# Substitutions in a nanobody against a Streptomyces family I36 peptidase inhibitor protein

Target sequence: MTGKFLHSACAATVLTAGLLAGSASSASADSRYGCEWPRVCFYLTQADRNANRPTAAYQDAGYNQTLGPNSRGADSVYNSRNDDIALVRVGTSSVAVCISPNQSQGFDATITITAVRIQYEPSTCPSQLMTWPS

Starting nanobody sequence: EVQLVESGGGVVQPGGSLRLSCAASGFTTTEYVDYWYRQAAGIERELIASIFPTGITDYVDSVKGRFTISRDNSENTMYLQMNSLRAEDTGLYYCARLVLPQFGGPTAVLYWGQGTLVTVSS

Folding the sequences together gives this model.
């Protein structure tokens, strides 16, 4: 069977999946916490996060999106994207917390997050604190 | 234990000035955003000014040009200089501090002071 490589070679050529993992890893490798690529997932409570149950998700980029009742004031956010950042607005301030690809950010009950903006650039957060784009 | 304590509120005439102070203690991080909020009776608490770790400041339009937020890191104190005060500036003024998780744990936290009263009346 070694010479066949049918399961292994196809698996090995599917395992050039290293290249597929390069491009496709975005979908499969990034489905942590029940959050499937290319989503930015919100978890209202820690219990939701522990159960891998996003309470809301967003995937559109390039504009400001007001959070709804299943995401506003969430306890945590996970960015499943591989080279796009997520800006999360703190209250009504001009402050955004930036979440890099494949990273999480938690928020204490003292913070109400209110909006999200997914950006193609830069590919990673230049700072954890950024200005919320108007 | 972290603490923010406002002071400097009082009664002032329209056109007058006040300087509010916010003394911070117990914080172990050096990267945070400091804010001033205000709340008039029957109204939601309103953000009015912020200062980033870089020293960049931002203001809502209603106070721009009249109020100045500043910070003295050596005294661990932030300030709000309020000039050209108007009756609509009357309210409770709160300082707040947003602390990020890279230095204080996995979760961002917003800390609040107890507030200081500003009354603008003739």
């Amino acid at each position: 069977m070694t010479g066949k490589f049918l399961h292994s070679a196809c698996a090995a050529t599917v395992l050039t999946a290293g290249l597929l993992a390069g491009s496709a890893s975005s979908a499969s490798a990034d489905s942590r916490y029940g959050c499937e690529w290319p989503r930015v997932c919100f978890y209202l409570t820690q219990a939701d996060r522990n159960a891998n149950r996003p309470t809301a998700a967003y995937q559109d980029a390039g504009y400001n999106q007001t959070l709804g009742p299943n995401s506003r004031g969430a306890d945590s956010v996970y960015n499943s994207r591989n080279d796009d950042i997520a800006l999360v607005r703190v209250g009504t301030s001009s402050v955004a917390v930036c979440i890099s690809p494949n990273q999480s950010q938690g928020f204490d009950a003292t913070i109400t997050i209110t909006a999200v903006r997914i950006q193609y650039e830069p590919s990673t957060c230049p700072s954890q604190l950024m200005t919320w784009p108007s | 234990e972290v603490q923010l304590v406002e002071s400097g509120g009082g009664v002032v005439q329209p056109g007058g000035s006040l300087r509010l102070s916010c003394a911070a203690s117990g914080f172990t991080t050096t990267e945070y955003v400091d804010y001033w909020y205000r709340q008039a009776a029957g109204i939601e608490r309103e953000l009015i000014a912020s200062i980033f770790p870089t020293g960049i400041t931002d203001y809502v339009d209603s106070v721009k040009g009249r109020f100045t937020i500043s910070r003295d890191n050596s005294e661990n104190t932030m300030y709000l200089q309020m000039n050209s005060l108007r009756a609509e500036d009357t309210g409770l003024y709160y300082c707040a501090r947003l602390v990020l998780p890279q230095f204080g744990g996995p979760t961002a936290v917003l800390y609040w002071g107890q507030g200081t009263l500003v009354t603008v009346s003739s």

The target is a peptidase inhibitor family I36 protein from Streptomyces. Its site includes the strand residues V90, V95, V97, S104 to F107 and L129 to T131, many of them hydrophobic. Loops contribute T92 to S94, D108, T110, I111, S127 and Q128.

The binder is a nanobody (VHH) of 122 residues, with three variable loops called CDR1, CDR2 and CDR3. Residues are numbered sequentially along each chain, without an antibody numbering scheme. Both the structures and the effects of each substitution are computed, not measured.

## L100V

On this prediction, L100V in CDR3 makes binding stronger than in the starting design. Leucine rests against target Q128 and L129. Valine keeps both and adds target V97, while binder P53 loses contact with target L129. Valine is shorter and branches at the β carbon, next to the backbone, a shape that may fit this hydrophobic patch better. L100V is carried forward.

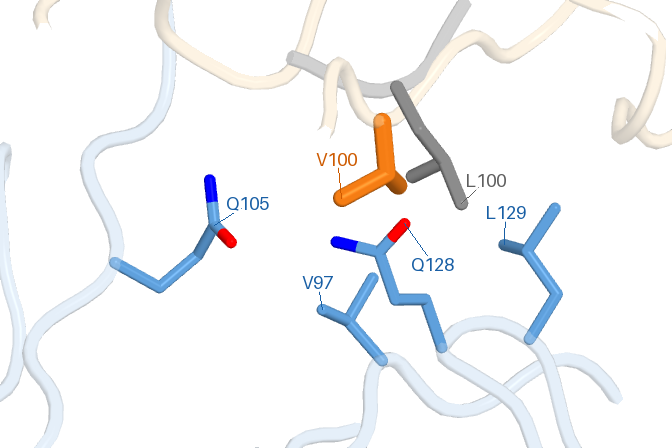
L100V beside target V97, Q105, Q128 and L129, with the old side chain gray, the new one orange and target residues blue. These views use one predicted model apiece and draw its polar contacts as dashes; the description keeps to bonds found in a majority of the models.

## V33Y

For the V33Y variant, the predicted result is a large loss relative to the best design so far. This CDR1 valine contacts target V95 and L129. Tyrosine keeps V95 and hydrogen bonds to target S94 but gives up L129, and binder Y35 loses its contact with target V95. The ring is probably too bulky here, disturbing more than its hydrogen bond repays. V33 stays.

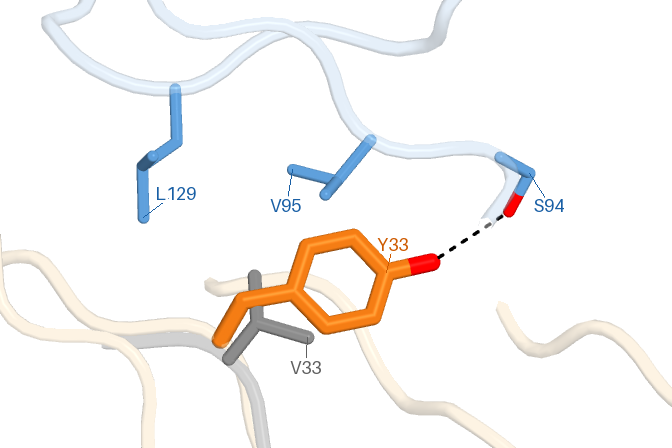
V33Y with target S94, V95 and L129.

## A108N

Modeling suggests that with A108N the binder loses much of its affinity. In CDR3, alanine touches target F107 while its backbone hydrogen bonds to the backbones of target G106 and D108. Asparagine preserves these interactions, adds hydrogen bonds to target Q105 and the G106 backbone, and reaches target V97, which binder V100 no longer touches. The extra contacts may reflect crowding, and burying an amide costs its hydrogen bonds with water. Alanine is kept.

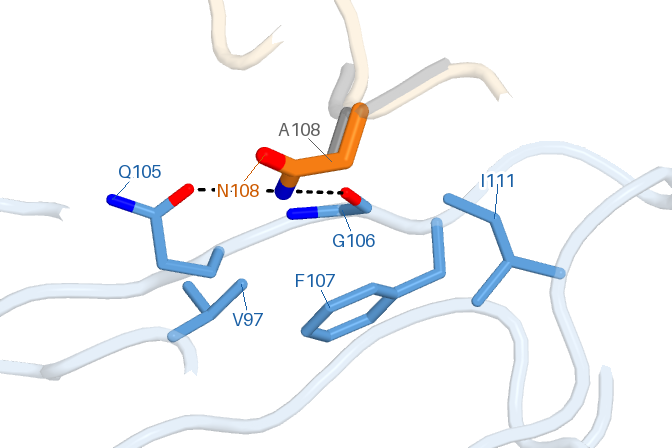
A108N with target V97, Q105, G106, F107 and I111.

## Y32I

The Y32I variant is predicted to bind about as tightly as the best design so far. Tyrosine and isoleucine at this CDR1 position each only graze target L129, so the exchange probably leaves little to gain or lose. Y32 is retained.

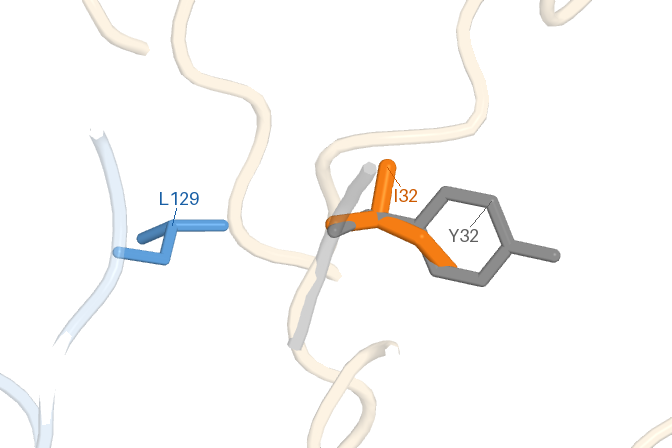
Y32I with target L129.

## P101R

On this prediction, P101R strengthens binding. In the best design so far, this CDR3 proline only brushes target Q128, and arginine makes no lasting target contact. The differences appear elsewhere: binder E31 gains a hydrogen bond to the backbone of target Q128, binder L98 meets target V95, and binder P106 meets target Q105. Binder V100 and L110 lose their packing against target V97 and T110, respectively.

Proline restricts the backbone, so replacing it may let the loop settle differently. P101R is carried forward with L100V.

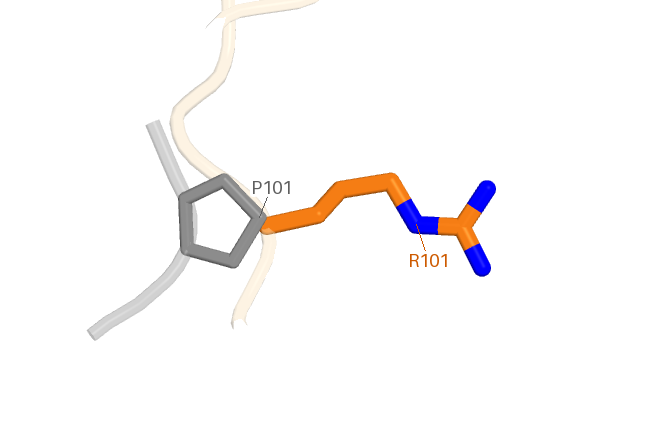
P101R, with no target residue close enough to be drawn.

## F103E

For F103E, the computed result is parity with the best design so far. Neither side chain at this CDR3 position holds a contact with the target. Binder Q102 gains a hydrogen bond to target Q128 as binder E31 loses its bond to that residue's backbone, changes that may offset each other. F103 stays.

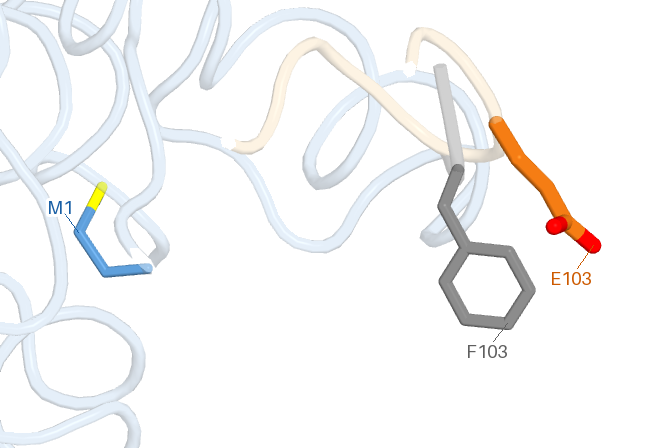
F103E with target M1.

## P53S

Modeling suggests that the binder gains affinity with P53S in CDR2. Neither the proline, at this stage, nor the serine steadily touches the target. The neighboring binder F52 gains contact with target L129, and binder E31 settles against target S127 and Q128, though it loses a hydrogen bond to S127. Also lost are the hydrogen bond from binder Y35 to target S93 and the contact of binder L98 with target V95.

A more flexible CDR2 may help, but these mixed changes do not clearly explain the gain. P53S joins L100V and P101R.

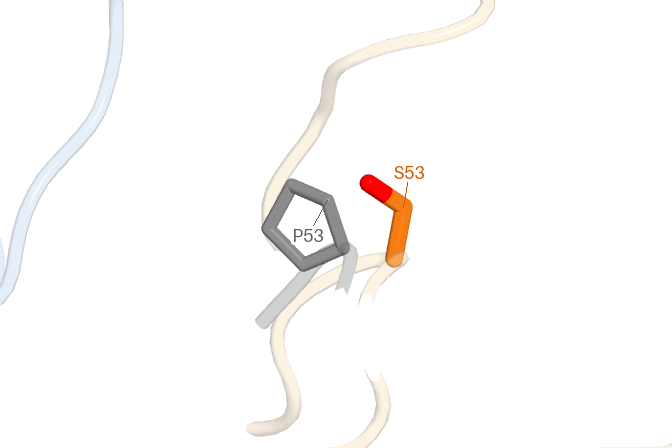
P53S, with no target residue near enough to show.

## A108G

The A108G variant is expected to bind about as tightly as the best design so far. Glycine keeps the backbone hydrogen bonds to target G106 and D108 but loses alanine's contact with target F107. Binder V100 and L110 also lose contact with target L129 and I111, respectively. The backbone pairing thus seems to matter more than the methyl group. A108 remains.

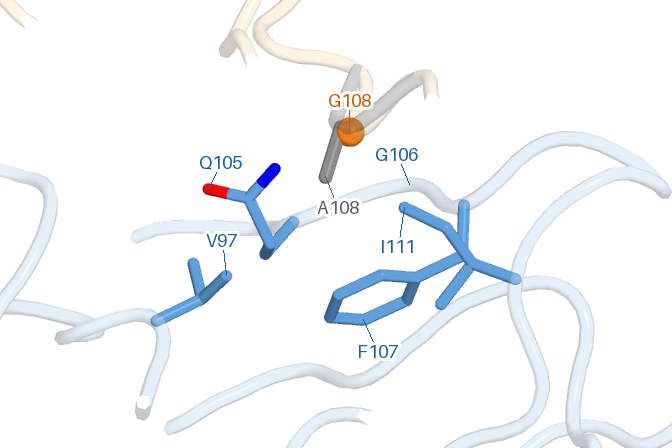
A108G with target V97, Q105, G106, F107 and I111.

## V100I

On this prediction, V100I leaves binding essentially unchanged. Isoleucine keeps valine's contacts with target Q128 and L129 and restores the one with target V97, so touching V97 does not by itself bring a gain. Valine and isoleucine are both β-branched, unlike the starting leucine, and that may be the useful feature. V100 is retained.

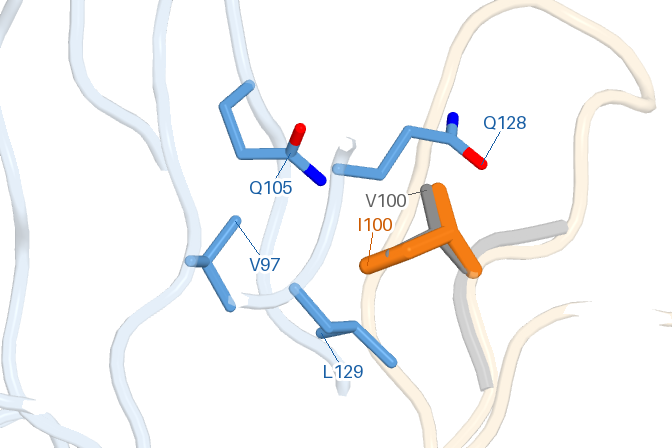
V100I with target V97, Q105, Q128 and L129.

## A108K

For A108K, the predicted result is a large loss of binding. Lysine keeps the backbone pairing with target G106 and D108, but leaves target F107 to lie against V97 and Q105 and hydrogen bond to Q105 and Q128. Binder P106 loses its packing against target Q105, and binder L110 shifts from target I111 to T110. As with asparagine, a larger polar side chain appears to crowd a space that suits alanine or glycine. The substitution is set aside.

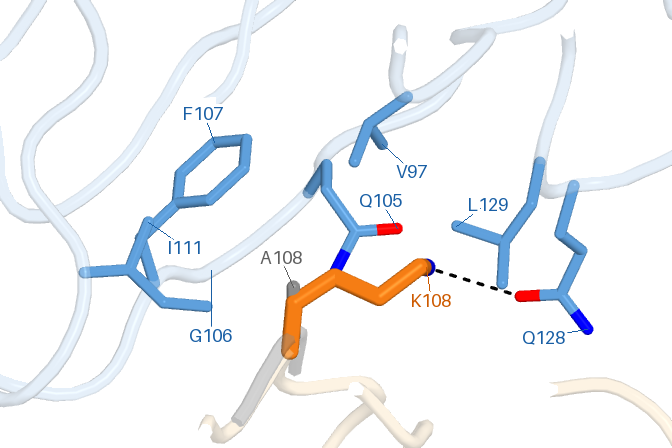
A108K with target V97, Q105, G106, F107, I111, Q128 and L129.

## L98F

Modeling suggests that L98F costs the binder affinity. This CDR3 leucine sits among the hydrophobic target residues V90, I111 and L129. Phenylalanine keeps them and adds target V95 and V97, but binder E31 and V33 lose contact with target L129, and binder F52 with target T131. The ring has suitable chemistry, yet its bulk may hold neighboring parts of the interface apart. L98 stays.

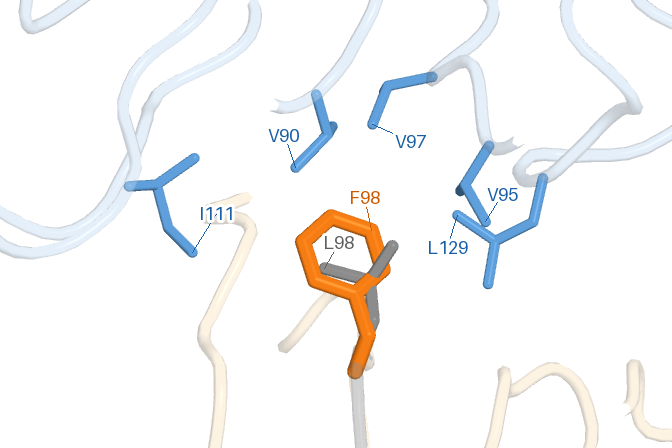
L98F with target V90, V95, V97, I111 and L129.

## L98R

The L98R variant is predicted to bind far less tightly than the best design so far. Arginine retains target V90 and L129 but loses I111. Binder E31 also loses its packing against target Q128 and L129 and its hydrogen bond to the L129 backbone. Placing a charge among nonpolar side chains probably adds to the cost of bulk, which would explain a larger loss than with phenylalanine. Leucine is again kept.

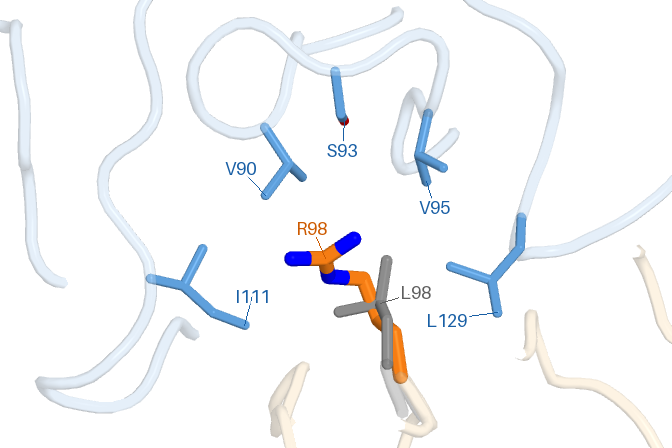
L98R with target V90, S93, V95, I111 and L129.

## Q102N

On this prediction, Q102N makes no appreciable difference to binding. This CDR3 glutamine only skims target Q128, and the shorter asparagine has no persistent target contact. Such a marginal interaction probably contributes little. Q102 remains.

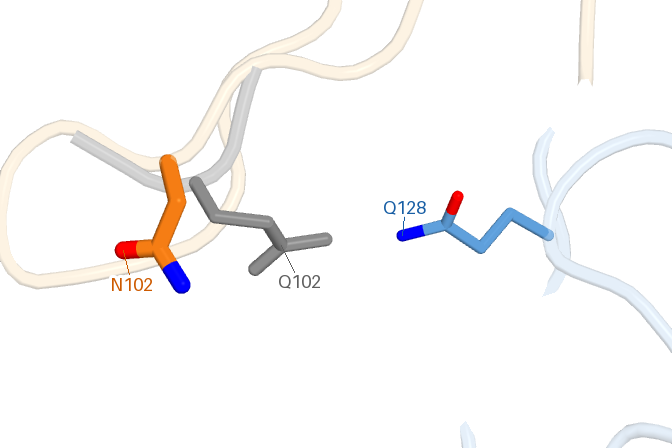
Q102N with target Q128.

## T107I

For T107I in CDR3, computed binding is level with the best design so far. Threonine and isoleucine both lie along target G106, F107 and D108. They share a β-branched shape, and the threonine hydroxyl appears dispensable. T107 is retained.

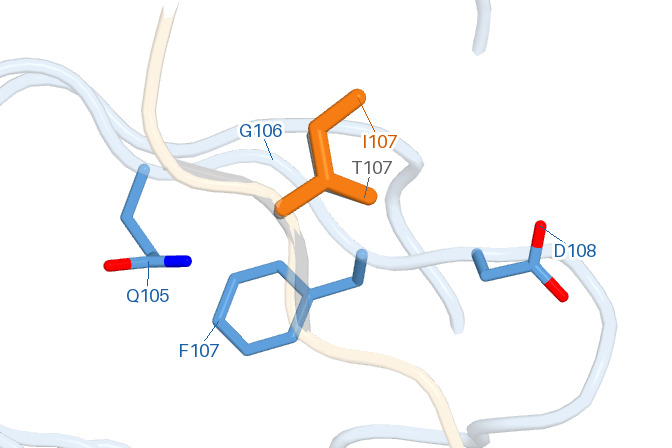
T107I with target Q105, G106, F107 and D108.

## Q102L

Modeling suggests that the binder retains its affinity with Q102L. Leucine, like glutamine, makes only glancing contact with target Q128. Together with Q102N, this suggests that polarity matters little at this edge of the interface. The substitution is not adopted.

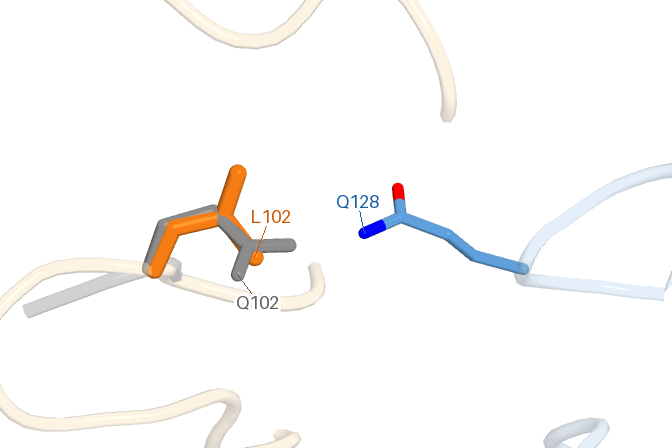
Q102L with target Q128.

## T54S

The T54S variant is expected to bind about as tightly as the best design so far. Neither residue at this CDR2 position consistently reaches the target, so the methyl group that is removed probably has no part in the interface. T54 stays.

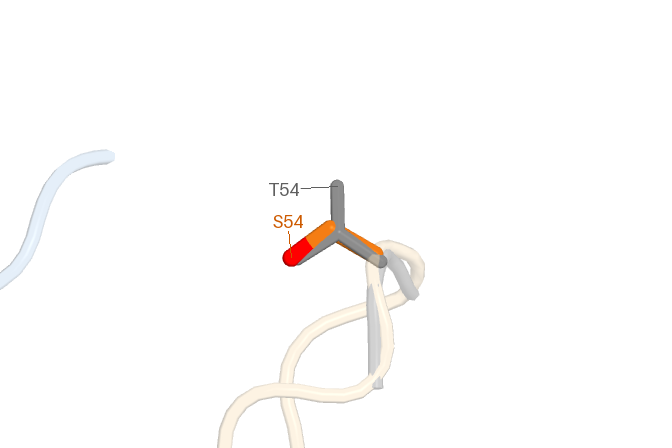
T54S, with no target residue close enough to appear.

## F52L

On this prediction, F52L leaves binding about the same. The CDR2 phenylalanine spans target V95, L129, M130 and T131, whereas leucine touches only M130. Binder Y35 regains its hydrogen bond to target S93, and binder E31 loses its packing against target L129. The hydrogen bond may compensate, or the ring may contribute less than its reach suggests. F52 is kept.

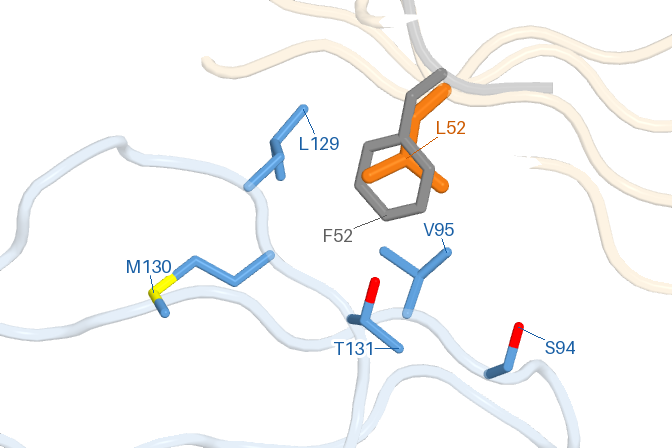
F52L with target S94, V95, L129, M130 and T131.

## L110M

For L110M in CDR3, the predicted result is parity with the best design so far. Both residues make a backbone hydrogen bond to target T110 and rest against target I111, and methionine also lies against T110. Either nonpolar side chain seems adequate, and L110 remains.

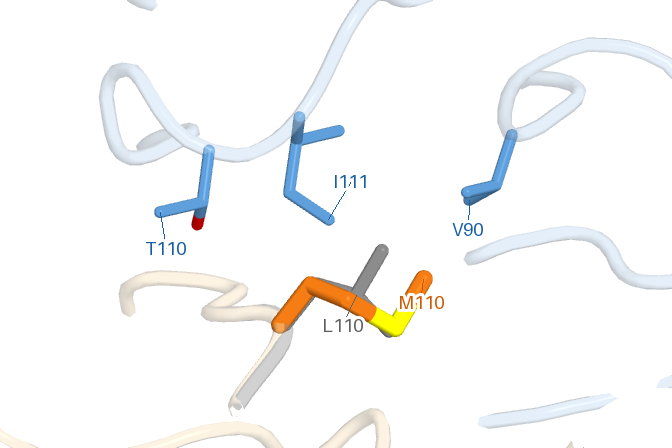
L110M with target V90, T110 and I111.

## The final design

The best design overall carries P53S, L100V and P101R. It is predicted to bind far better than the starting design, and its interface is modeled with confidence.

Final nanobody sequence: EVQLVESGGGVVQPGGSLRLSCAASGFTTTEYVDYWYRQAAGIERELIASIFSTGITDYVDSVKGRFTISRDNSENTMYLQMNSLRAEDTGLYYCARLVVRQFGGPTAVLYWGQGTLVTVSS

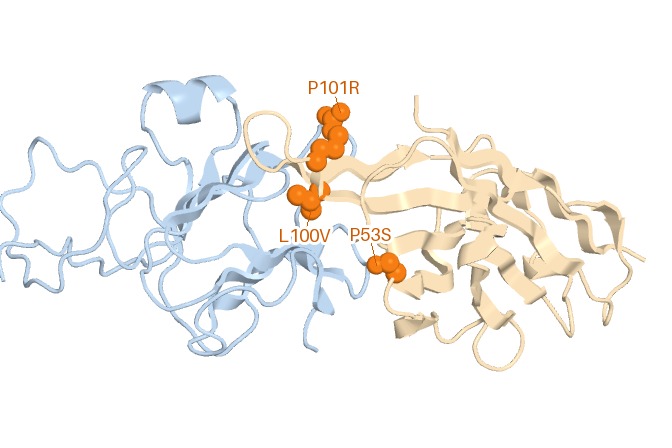
The whole final complex, with the target pale blue, the binder pale orange and the side chains that differ from the start as orange spheres.

## What this target wants from a binder

The predictions favor a CDR3 that pairs its backbone with the target's. Binder P106 and A108 hydrogen bond to target G106, A108 also bonds to target D108, and the backbone of binder L110 bonds to target T110. Binder position 108 is best kept small, as alanine or glycine.

Against the target's hydrophobic patch of V90, V95, I111 and L129, the predictions favor aliphatic binder residues of moderate size: valine at 33, leucine at 98, and valine or isoleucine at 100. Around this core, binder E31 bonds to the backbones of target Q128 and L129, binder D58 bonds to target S94, and binder Y35 and L47 touch target S93, although no variant tests these positions.

Serine at binder position 53 and arginine at 101 are favored over proline, apparently through indirect effects. Binder positions 32, 52, 54, 102, 103, 107 and 110 tolerate the substitutions tried. The changes to avoid, on these predictions, are aromatic bulk at binder positions 33 and 98, a charged arginine at 98, and larger polar side chains at 108, even when they bring new contacts or hydrogen bonds.